A tryptophan on one of the target's helices sits among leucines and aspartates at the site examined here. The target is a DUF4240 domain-containing protein from an unclassified Rathayibacter, possibly a single domain of it, and the binder is a helical minibinder of 70 residues. All structures and binding effects came from computation, and none was measured.

Target sequence: MKTFDASGLEPLSDAEFWPVIDVLGGKLWQKTIASAERELARREDQQILRWAETVGLKALQLNSVIDFGGDALWCLGATIGKGQAVFEAVQTDADTFDPRWWNDSSLSVLFIGSGALERRHGPLIVTTSFTPTHKHLMHRAYPDSF

Starting binder: RWEEVEKVLELGYDLFDLTPDEKPTLFLIAFHAVEADLSEEEVKDVIKAFKEYHENGGSQAEFIRRLFSQ

The two are predicted to dock like this:
Amino acid sequence: MKTFDASGLEPLSDAEFWPVIDVLGGKLWQKTIASAERELARREDQQILRWAETVGLKALQLNSVIDFGGDALWCLGATIGKGQAVFEAVQTDADTFDPRWWNDSSLSVLFIGSGALERRHGPLIVTTSFTPTHKHLMHRAYPDSF
Amino acid sequence: RWEEVEKVLELGYDLFDLTPDEKPTLFLIAFHAVEADLSEEEVKDVIKAFKEYHENGGSQAEFIRRLFSQ
């Protein structure tokens, strides 16, 4: 299994980042996630890695201002997956977040980058600046498992 | 340790027919397995239980809550 480390790569601009999320059309489903992955997979590996780092940084930004509790990973995915306007609104005012947005598939928004690379390279791991926080959120939600 | 996480992911990908939607959940299971120091056989049992639960209509988020709440 190969690991790609995207941490520290220059993030994409909003103009480069959000068009991939926009493919979801605000629908956090397996099929729309796959469509976003296919769109991202049209880019070169380096830009896919920068995209993965960018979604990680956006997850860090949300996590720094909002405590989503035990469902944090799914809620972060949902907030980003709803698009730029929703992301910015929730980042500005956490009460904008609607818990009906997240579902079983919304976690997959955080994995669109690795999913795009897997279409080209087979099973792999991508690490980002969010990866340490990903582990921390799991420990916080389920402290007795560790 | 990423090497240990990689081993769990390889077991899941090699031995189980995971859907694309299930792959992020396998990553969470791998975190659990490494942190809980599960044996290879225990890892296989967890992944098998997940596949059965999910194939029977169970929620991935709920499986993870149950797994990590023990």

In the starting model, binder helix 1 lay against the target's Met1 and Ile125, helix 2 ran across its Leu107, Phe111 and His134, and helix 4 met its Trp74, Asp71 and Asp104. Every variant was built on, and compared with, the best design so far. Mutations always refer to the binder.

## Variant 1

Given E6A, F27Y and F68R, the variant was expected to far surpass the starting design in binding the target. In helix 1, Ala6 gave up the glutamate's hydrogen bond to target Thr3. In helix 2, Tyr27 stayed on target Phe111 but left His134. In helix 4, Arg68 only grazed target Ser145 and Phe146, where phenylalanine had packed broadly. These losses did not explain the gain. All three mutations were carried forward.

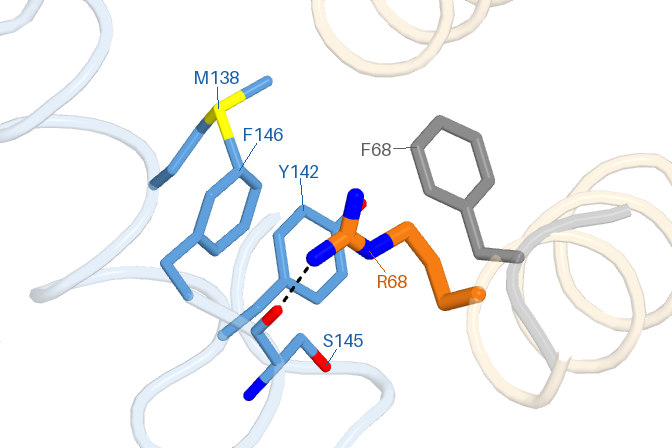
F68R near target Met138, Tyr142, Ser145 and Phe146, with the old side chain gray, the new one orange and target residues blue. The close-ups each come from a single predicted structure, whose polar contacts are dashed; the text goes by what most predictions agree on, which may be fewer bonds.

## Variant 2

In the variant with L9S, F31Y, H32N and E35L, predicted recognition of the target was much poorer. Ser9 in helix 1 kept target Met1 but lost Ile125, plausibly being too small and polar to cover both. In helix 2, the previously unengaged positions 31 and 32 reached target Pro132 and Leu137, while Leu35 lost Phe146. The whole binder shifted, and the mutations were dropped.

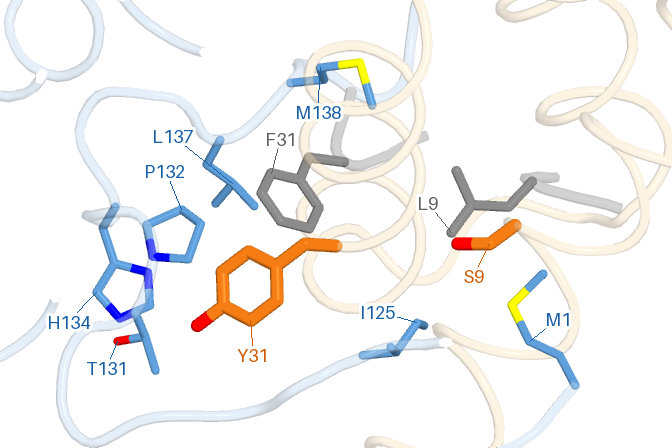
F31Y and L9S with target Met1, Ile125, Pro132 and His134.

## Variant 3

The variant with P20I, E52A and I64V was predicted to bind much more weakly than the best design so far. Ile20, in the loop before helix 2, gained packing on target Ile33 and Ala34. Val64 in helix 4 kept target Trp74 and added Met138, and position 52 in helix 3 stayed clear of the target. The contacts offered no explanation, and the variant was discarded.

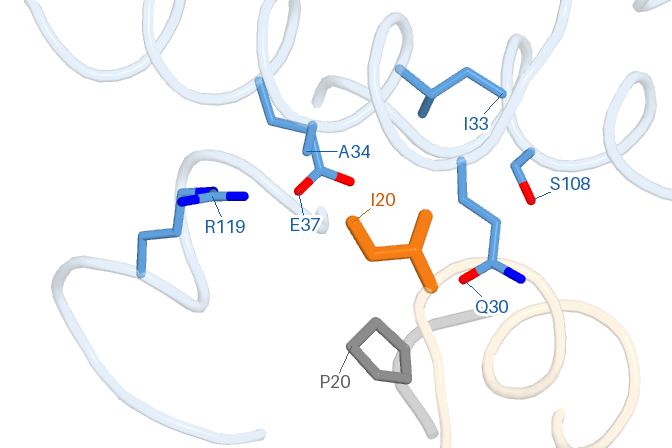
P20I with target Gln30, Ile33, Ala34 and Ser108.

## Variant 4

Predicted binding after V5I, Y13F, D21E and A61S was much weaker. The helix 1 mutations left contacts unchanged. Glu21 in helix 2 lost the aspartate's hydrogen bonds to target Gln30 and Ser105, perhaps through its extra length. Ser61 in helix 4 lost target Trp102, and the nearby links from binder Ser59 to target Asp104 and from binder Arg65 to target Asp71 disappeared. None of the mutations was kept.

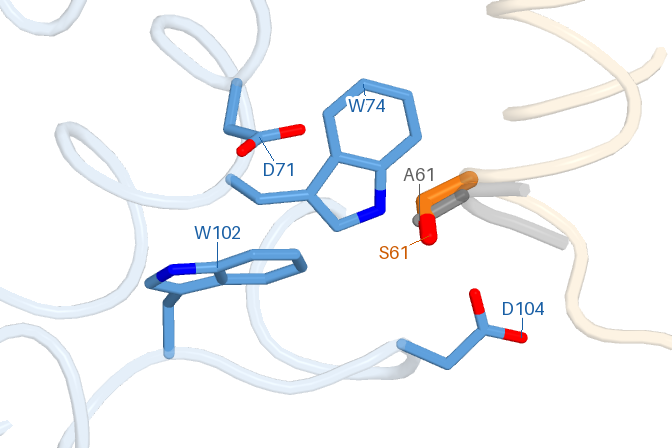
A61S with target Asp71, Trp74, Trp102 and Asp104.

## Variant 5

In terms of predicted binding, S59Y, I64Q and R65H made the binder far inferior to the best design so far. No reliable complex emerged, so new contacts could not be read. Ser59, just before helix 4, had hydrogen-bonded to target Asp104, Ile64 had rested on target Trp74, and Arg65 had paired with target Asp71. Disturbing these together may have unseated the helix. The variant was set aside.

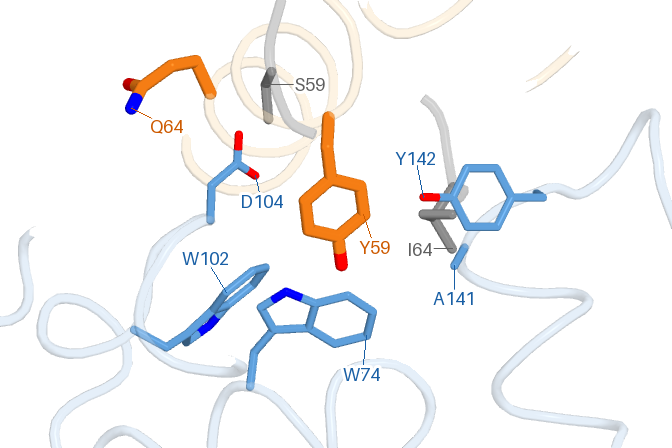
S59Y and I64Q with target Trp74, Trp102 and Asp104.

## Variant 6

Given L9I, Q60N, A61V and R65E, the variant was expected to fall well short of the best design so far in binding. Ile9 and Val61 preserved their predecessors' contacts, and Asn60 in helix 4 added a hydrogen bond to target Asp104. Glu65, however, lost the salt bridge to target Asp71. Reversing the charge near that acid was a plausible cause, though not an isolated one. The set was dropped.

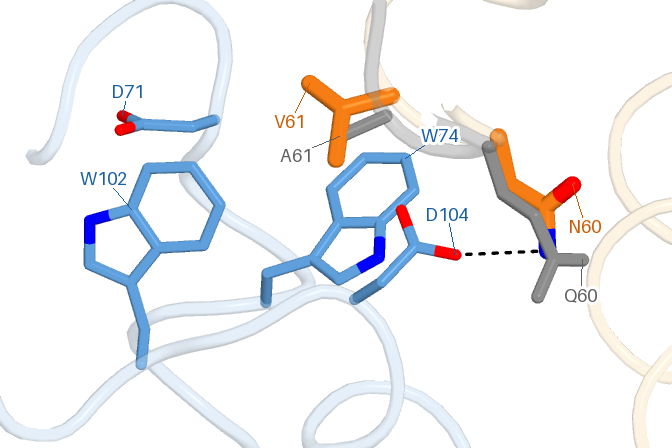
A61V and Q60N with target Trp74, Trp102 and Asp104.

## Variant 7

With V5I, L28K and Q60E, modelled recognition of the target was much poorer, and the binder's placement was uncertain. Val5 had made no stable contact. Leu28 in helix 2 had nestled against target Leu73, Trp74 and Leu107, a greasy patch where lysine's charge would be costly to bury. Glu60 could also have repelled target Asp104, against which glutamine had lain. Nothing was retained.

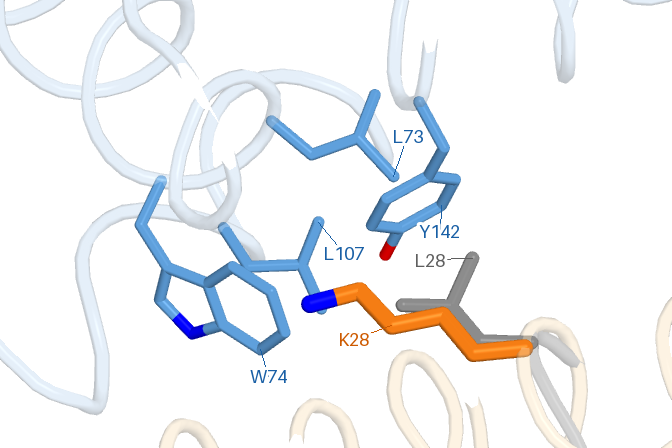
L28K, laid onto the earlier design's pose, with target Leu73, Trp74 and Leu107.

## Variant 8

The variant with D21V, K23P, F31S and R65E was predicted to show far weaker binding than the best design so far. It found no dependable pose. Phe31 had been unengaged, but valine could not replace Asp21's hydrogen bonds, and the salt bridges from Lys23 to target Glu118 and from Arg65 to target Asp71 were no longer possible. Proline might also have distorted helix 2. The variant was discarded.

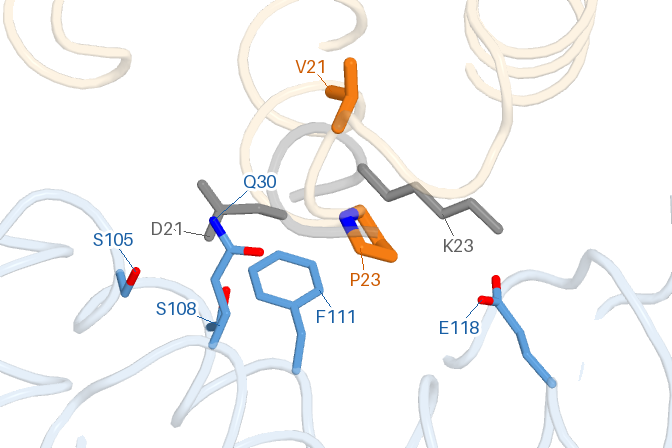
D21V and K23P, laid onto the earlier design's pose, with target Gln30, Ser105 and Glu118.

## Variant 9

Computed binding after A6M, E10R, Y27N and R68M was much weaker. Met6 gained packing on target Met1 and Ile125, and Met68 on target Met138 and Tyr142. Arg10 in helix 1 lost the glutamate's hydrogen bond to the target's Met1 backbone, while Asn27 still touched target Phe111 but had no ring to set against it. Either change may have outweighed the added packing, and none was carried forward.

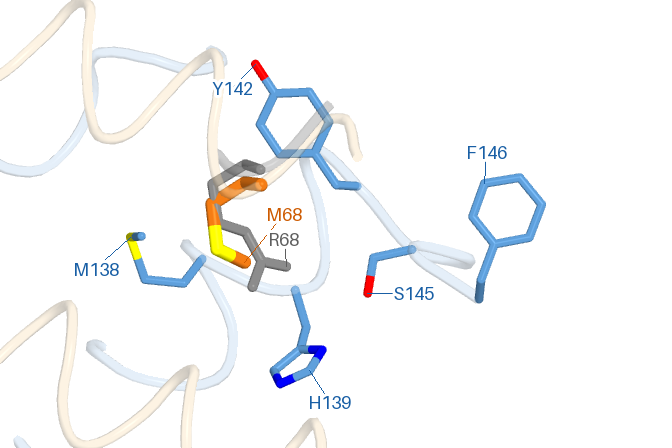
R68M with target Met138, Tyr142, Ser145 and Phe146.

## Variant 10

E10D, S59E and A61T were expected to leave the binder far inferior to the best design so far at binding the target. The shorter Asp10 lost the hydrogen bond to target Met1. Glu59 replaced serine's hydrogen bond to target Asp104 with a glancing contact, probably an unfavorable one between two acids. Thr61 kept alanine's contacts and also packed against that aspartate. The mutations were dropped.

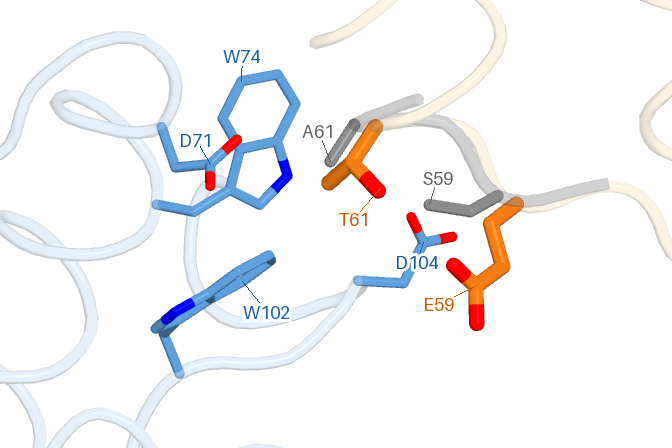
A61T and S59E with target Trp74, Trp102 and Asp104.

## Variant 11

Given T19D, P20I, F31L and R68L, the variant was expected to surpass the best design so far in binding. The previously idle loop positions both engaged: Asp19 hydrogen-bonded to target Gln30, and Ile20 lay across target Gln30, Ile33, Ala34 and Glu37. Binder Asp21 gained a hydrogen bond to target Ser108, while Leu31 and Leu68 settled on the nonpolar target Met138. All four were kept. P20I had also appeared in variant 3, so its companions evidently mattered.

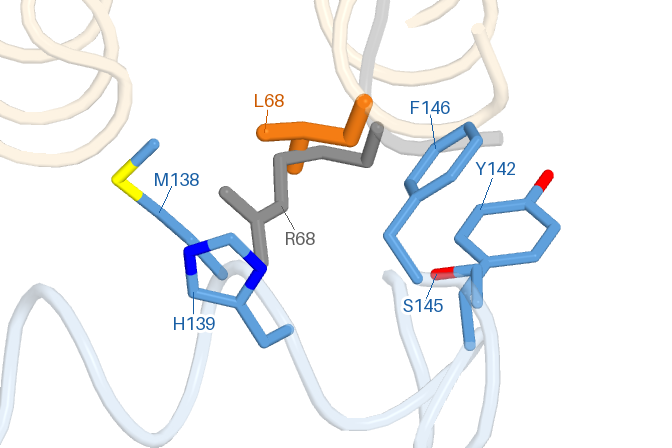
R68L with target Met138, His139 and Tyr142.

## Variant 12

In the variant with K23D, L31R and E35A, predicted recognition was much poorer, with no trustworthy pose. In helix 2, Lys23 had paired with target Glu118, Leu31 had covered target Met138, and Glu35 had paired with target Lys135. The mutations removed the charge pairing and put a charge where nonpolar packing had been, any of which could have hurt. They were not kept.

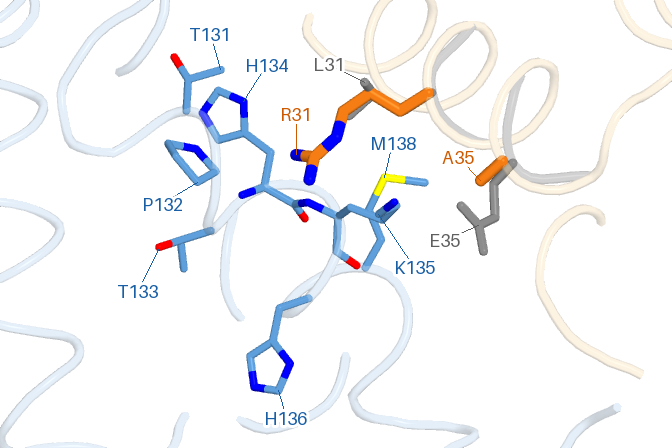
L31R and E35A, laid onto the earlier design's pose, with target His134, Lys135 and Met138.

## Variant 13

The variant with W2L, H32I and L68R was predicted to bind more strongly than the best design so far. Leu2 in helix 1 kept target Ile125 and Thr127 and exchanged Thr131 for Thr3. Ile32 packed on target Met138, which histidine had only brushed. The restored Arg68 stayed on that methionine and hydrogen-bonded to the target's Gly70 backbone, consistent with its long stem and polar tip. All three were carried forward, with the credit undivided.

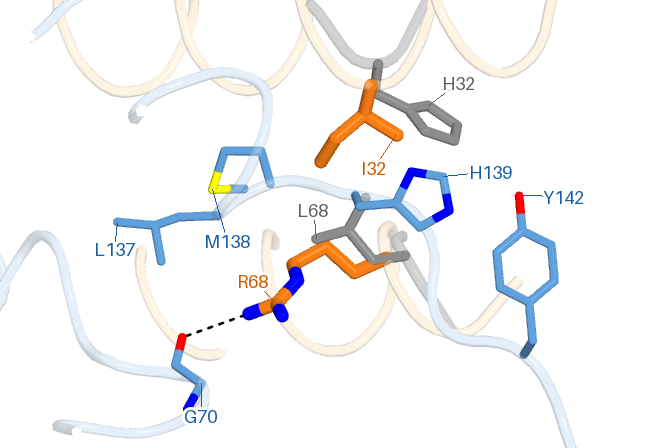
L68R and H32I with target Gly70, Leu137 and Met138.

## Variant 14

Predicted binding after I20T, P24Y and S59R was weaker. The smaller Thr20 lost target Ile33 and Ala34 and only skimmed its other neighbors. Tyr24 in helix 2 kept proline's packing on target Leu107, Ser108 and Phe111 and added a hydrogen bond to Glu37. Arg59 traded the hydrogen bond to target Asp104 for contact with Trp102. The gains apparently did not cover the losses, and the variant was dropped.

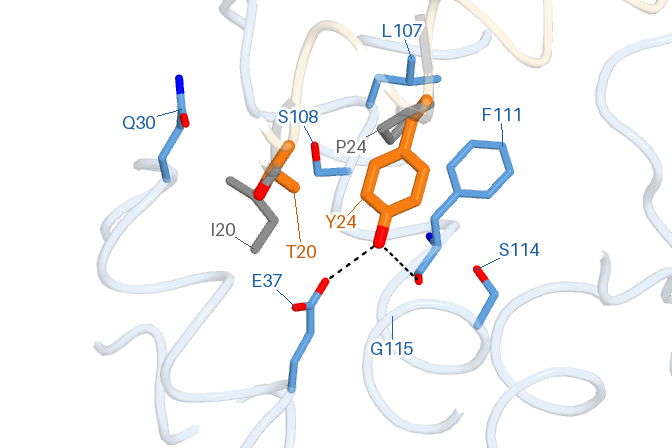
P24Y and I20T with target Gln30, Glu37, Leu107 and Phe111.

## Variant 15

In terms of modelled binding, I20R, D21N and Y27T made the binder far inferior to the best design so far. Arg20 exchanged isoleucine's packing for a salt bridge to target Glu37, but came near the like-charged Arg119. Asn21 lost the hydrogen bonds to target Gln30, Ser105 and Ser108, suggesting that the carboxylate mattered. Thr27 lost both packing and a hydrogen bond with target His134. Nothing was retained.

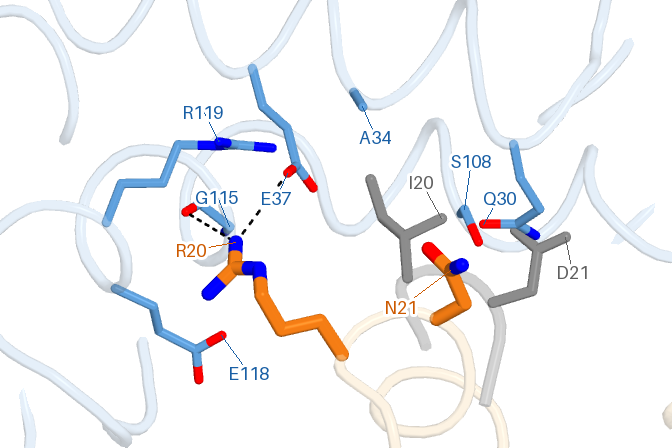
I20R and D21N with target Gln30, Glu37, Ser108 and Arg119.

## Variant 16

Given Y13T, I20L and S69A, the variant was expected to fall far short of the best design so far in binding. Thr13 in helix 1 lost tyrosine's packing on target Pro123. Leu20 kept target Gln30 and Ala34 but missed Ile33 and Glu37, and binder Asp19 and Asp21 lost their hydrogen bonds to Gln30, hinting that side-chain shape mattered in this loop. Position 69 stayed out of contact. The set was discarded.

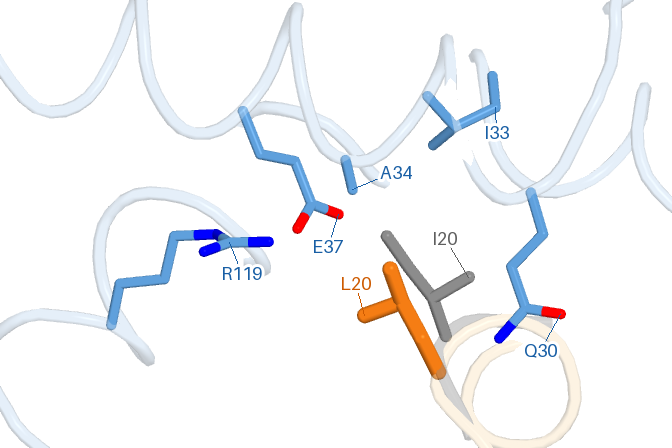
I20L with target Gln30, Ile33, Ala34 and Glu37.

## Variant 17

With V5N, I20H and L28M, modelled recognition of the target was much poorer. Position 5 still only grazed target Ile125. His20 hydrogen-bonded to target Glu37 but left Gln30, Ile33 and Ala34. Met28 retained target Leu73 while losing Trp74, Leu107 and Met138. Reduced nonpolar packing was the likely cost, and the mutations were dropped.

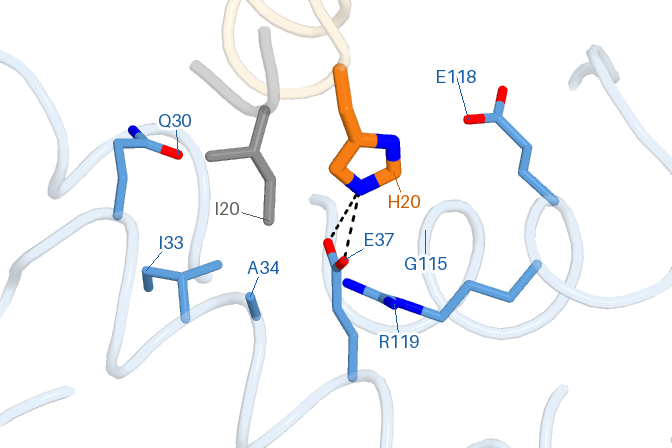
I20H with target Gln30, Ile33, Ala34 and Glu37.

## The resulting design

Variant 13 was the best overall. It carried W2L, E6A, T19D, P20I, F27Y, F31L, H32I and F68R, had a confidently modelled interface, and was predicted to bind far better than the starting design.

Final binder: RLEEVAKVLELGYDLFDLDIDEKPTLYLIALIAVEADLSEEEVKDVIKAFKEYHENGGSQAEFIRRLRSQ

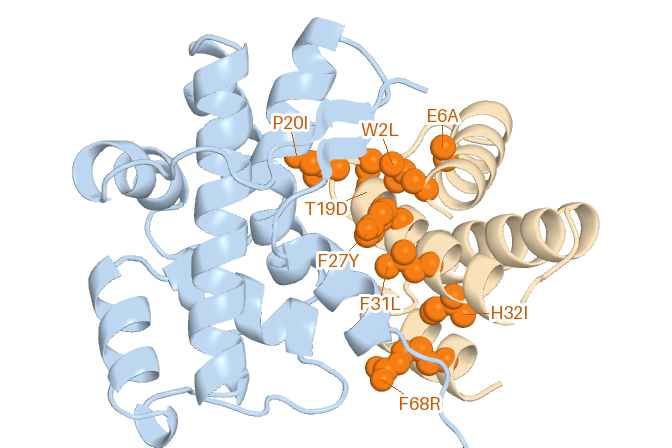
The whole final complex, with the target pale blue, the binder pale orange and side chains that differ from the start as orange spheres.

## What the target wants

No mutation was tested alone, so these preferences are inferences. The predictions favored a nonpolar center: binder Leu28 against target Leu73, Trp74 and Leu107, with Ala61 and Ile64 also on Trp74, Pro24 and an aromatic residue at 27 on target Phe111, and aliphatic residues at 31 and 32 on target Met138. Binder Leu2, Leu9 and Tyr13 covered the region around target Ile125 and Pro123. Ile20 suited the target helix from Gln30 to Glu37, although it did not guarantee a gain.

Around this center, the predictions favored matched polar groups: binder Asp19 and Asp21 toward target Gln30 and the nearby serines, Glu10 toward the target's Met1 backbone, Ser59 toward target Asp104, and Arg68 toward the target's Gly70 backbone. Binder Lys23 and Arg65 supplied positive charges for target Glu118 and Asp71. The predictions disfavored variants with acids at binder positions 23, 59, 60 or 65, positive charges at 28 or 31, or replacements for Asp21, Ala61 or an established Ile20, even conservative ones.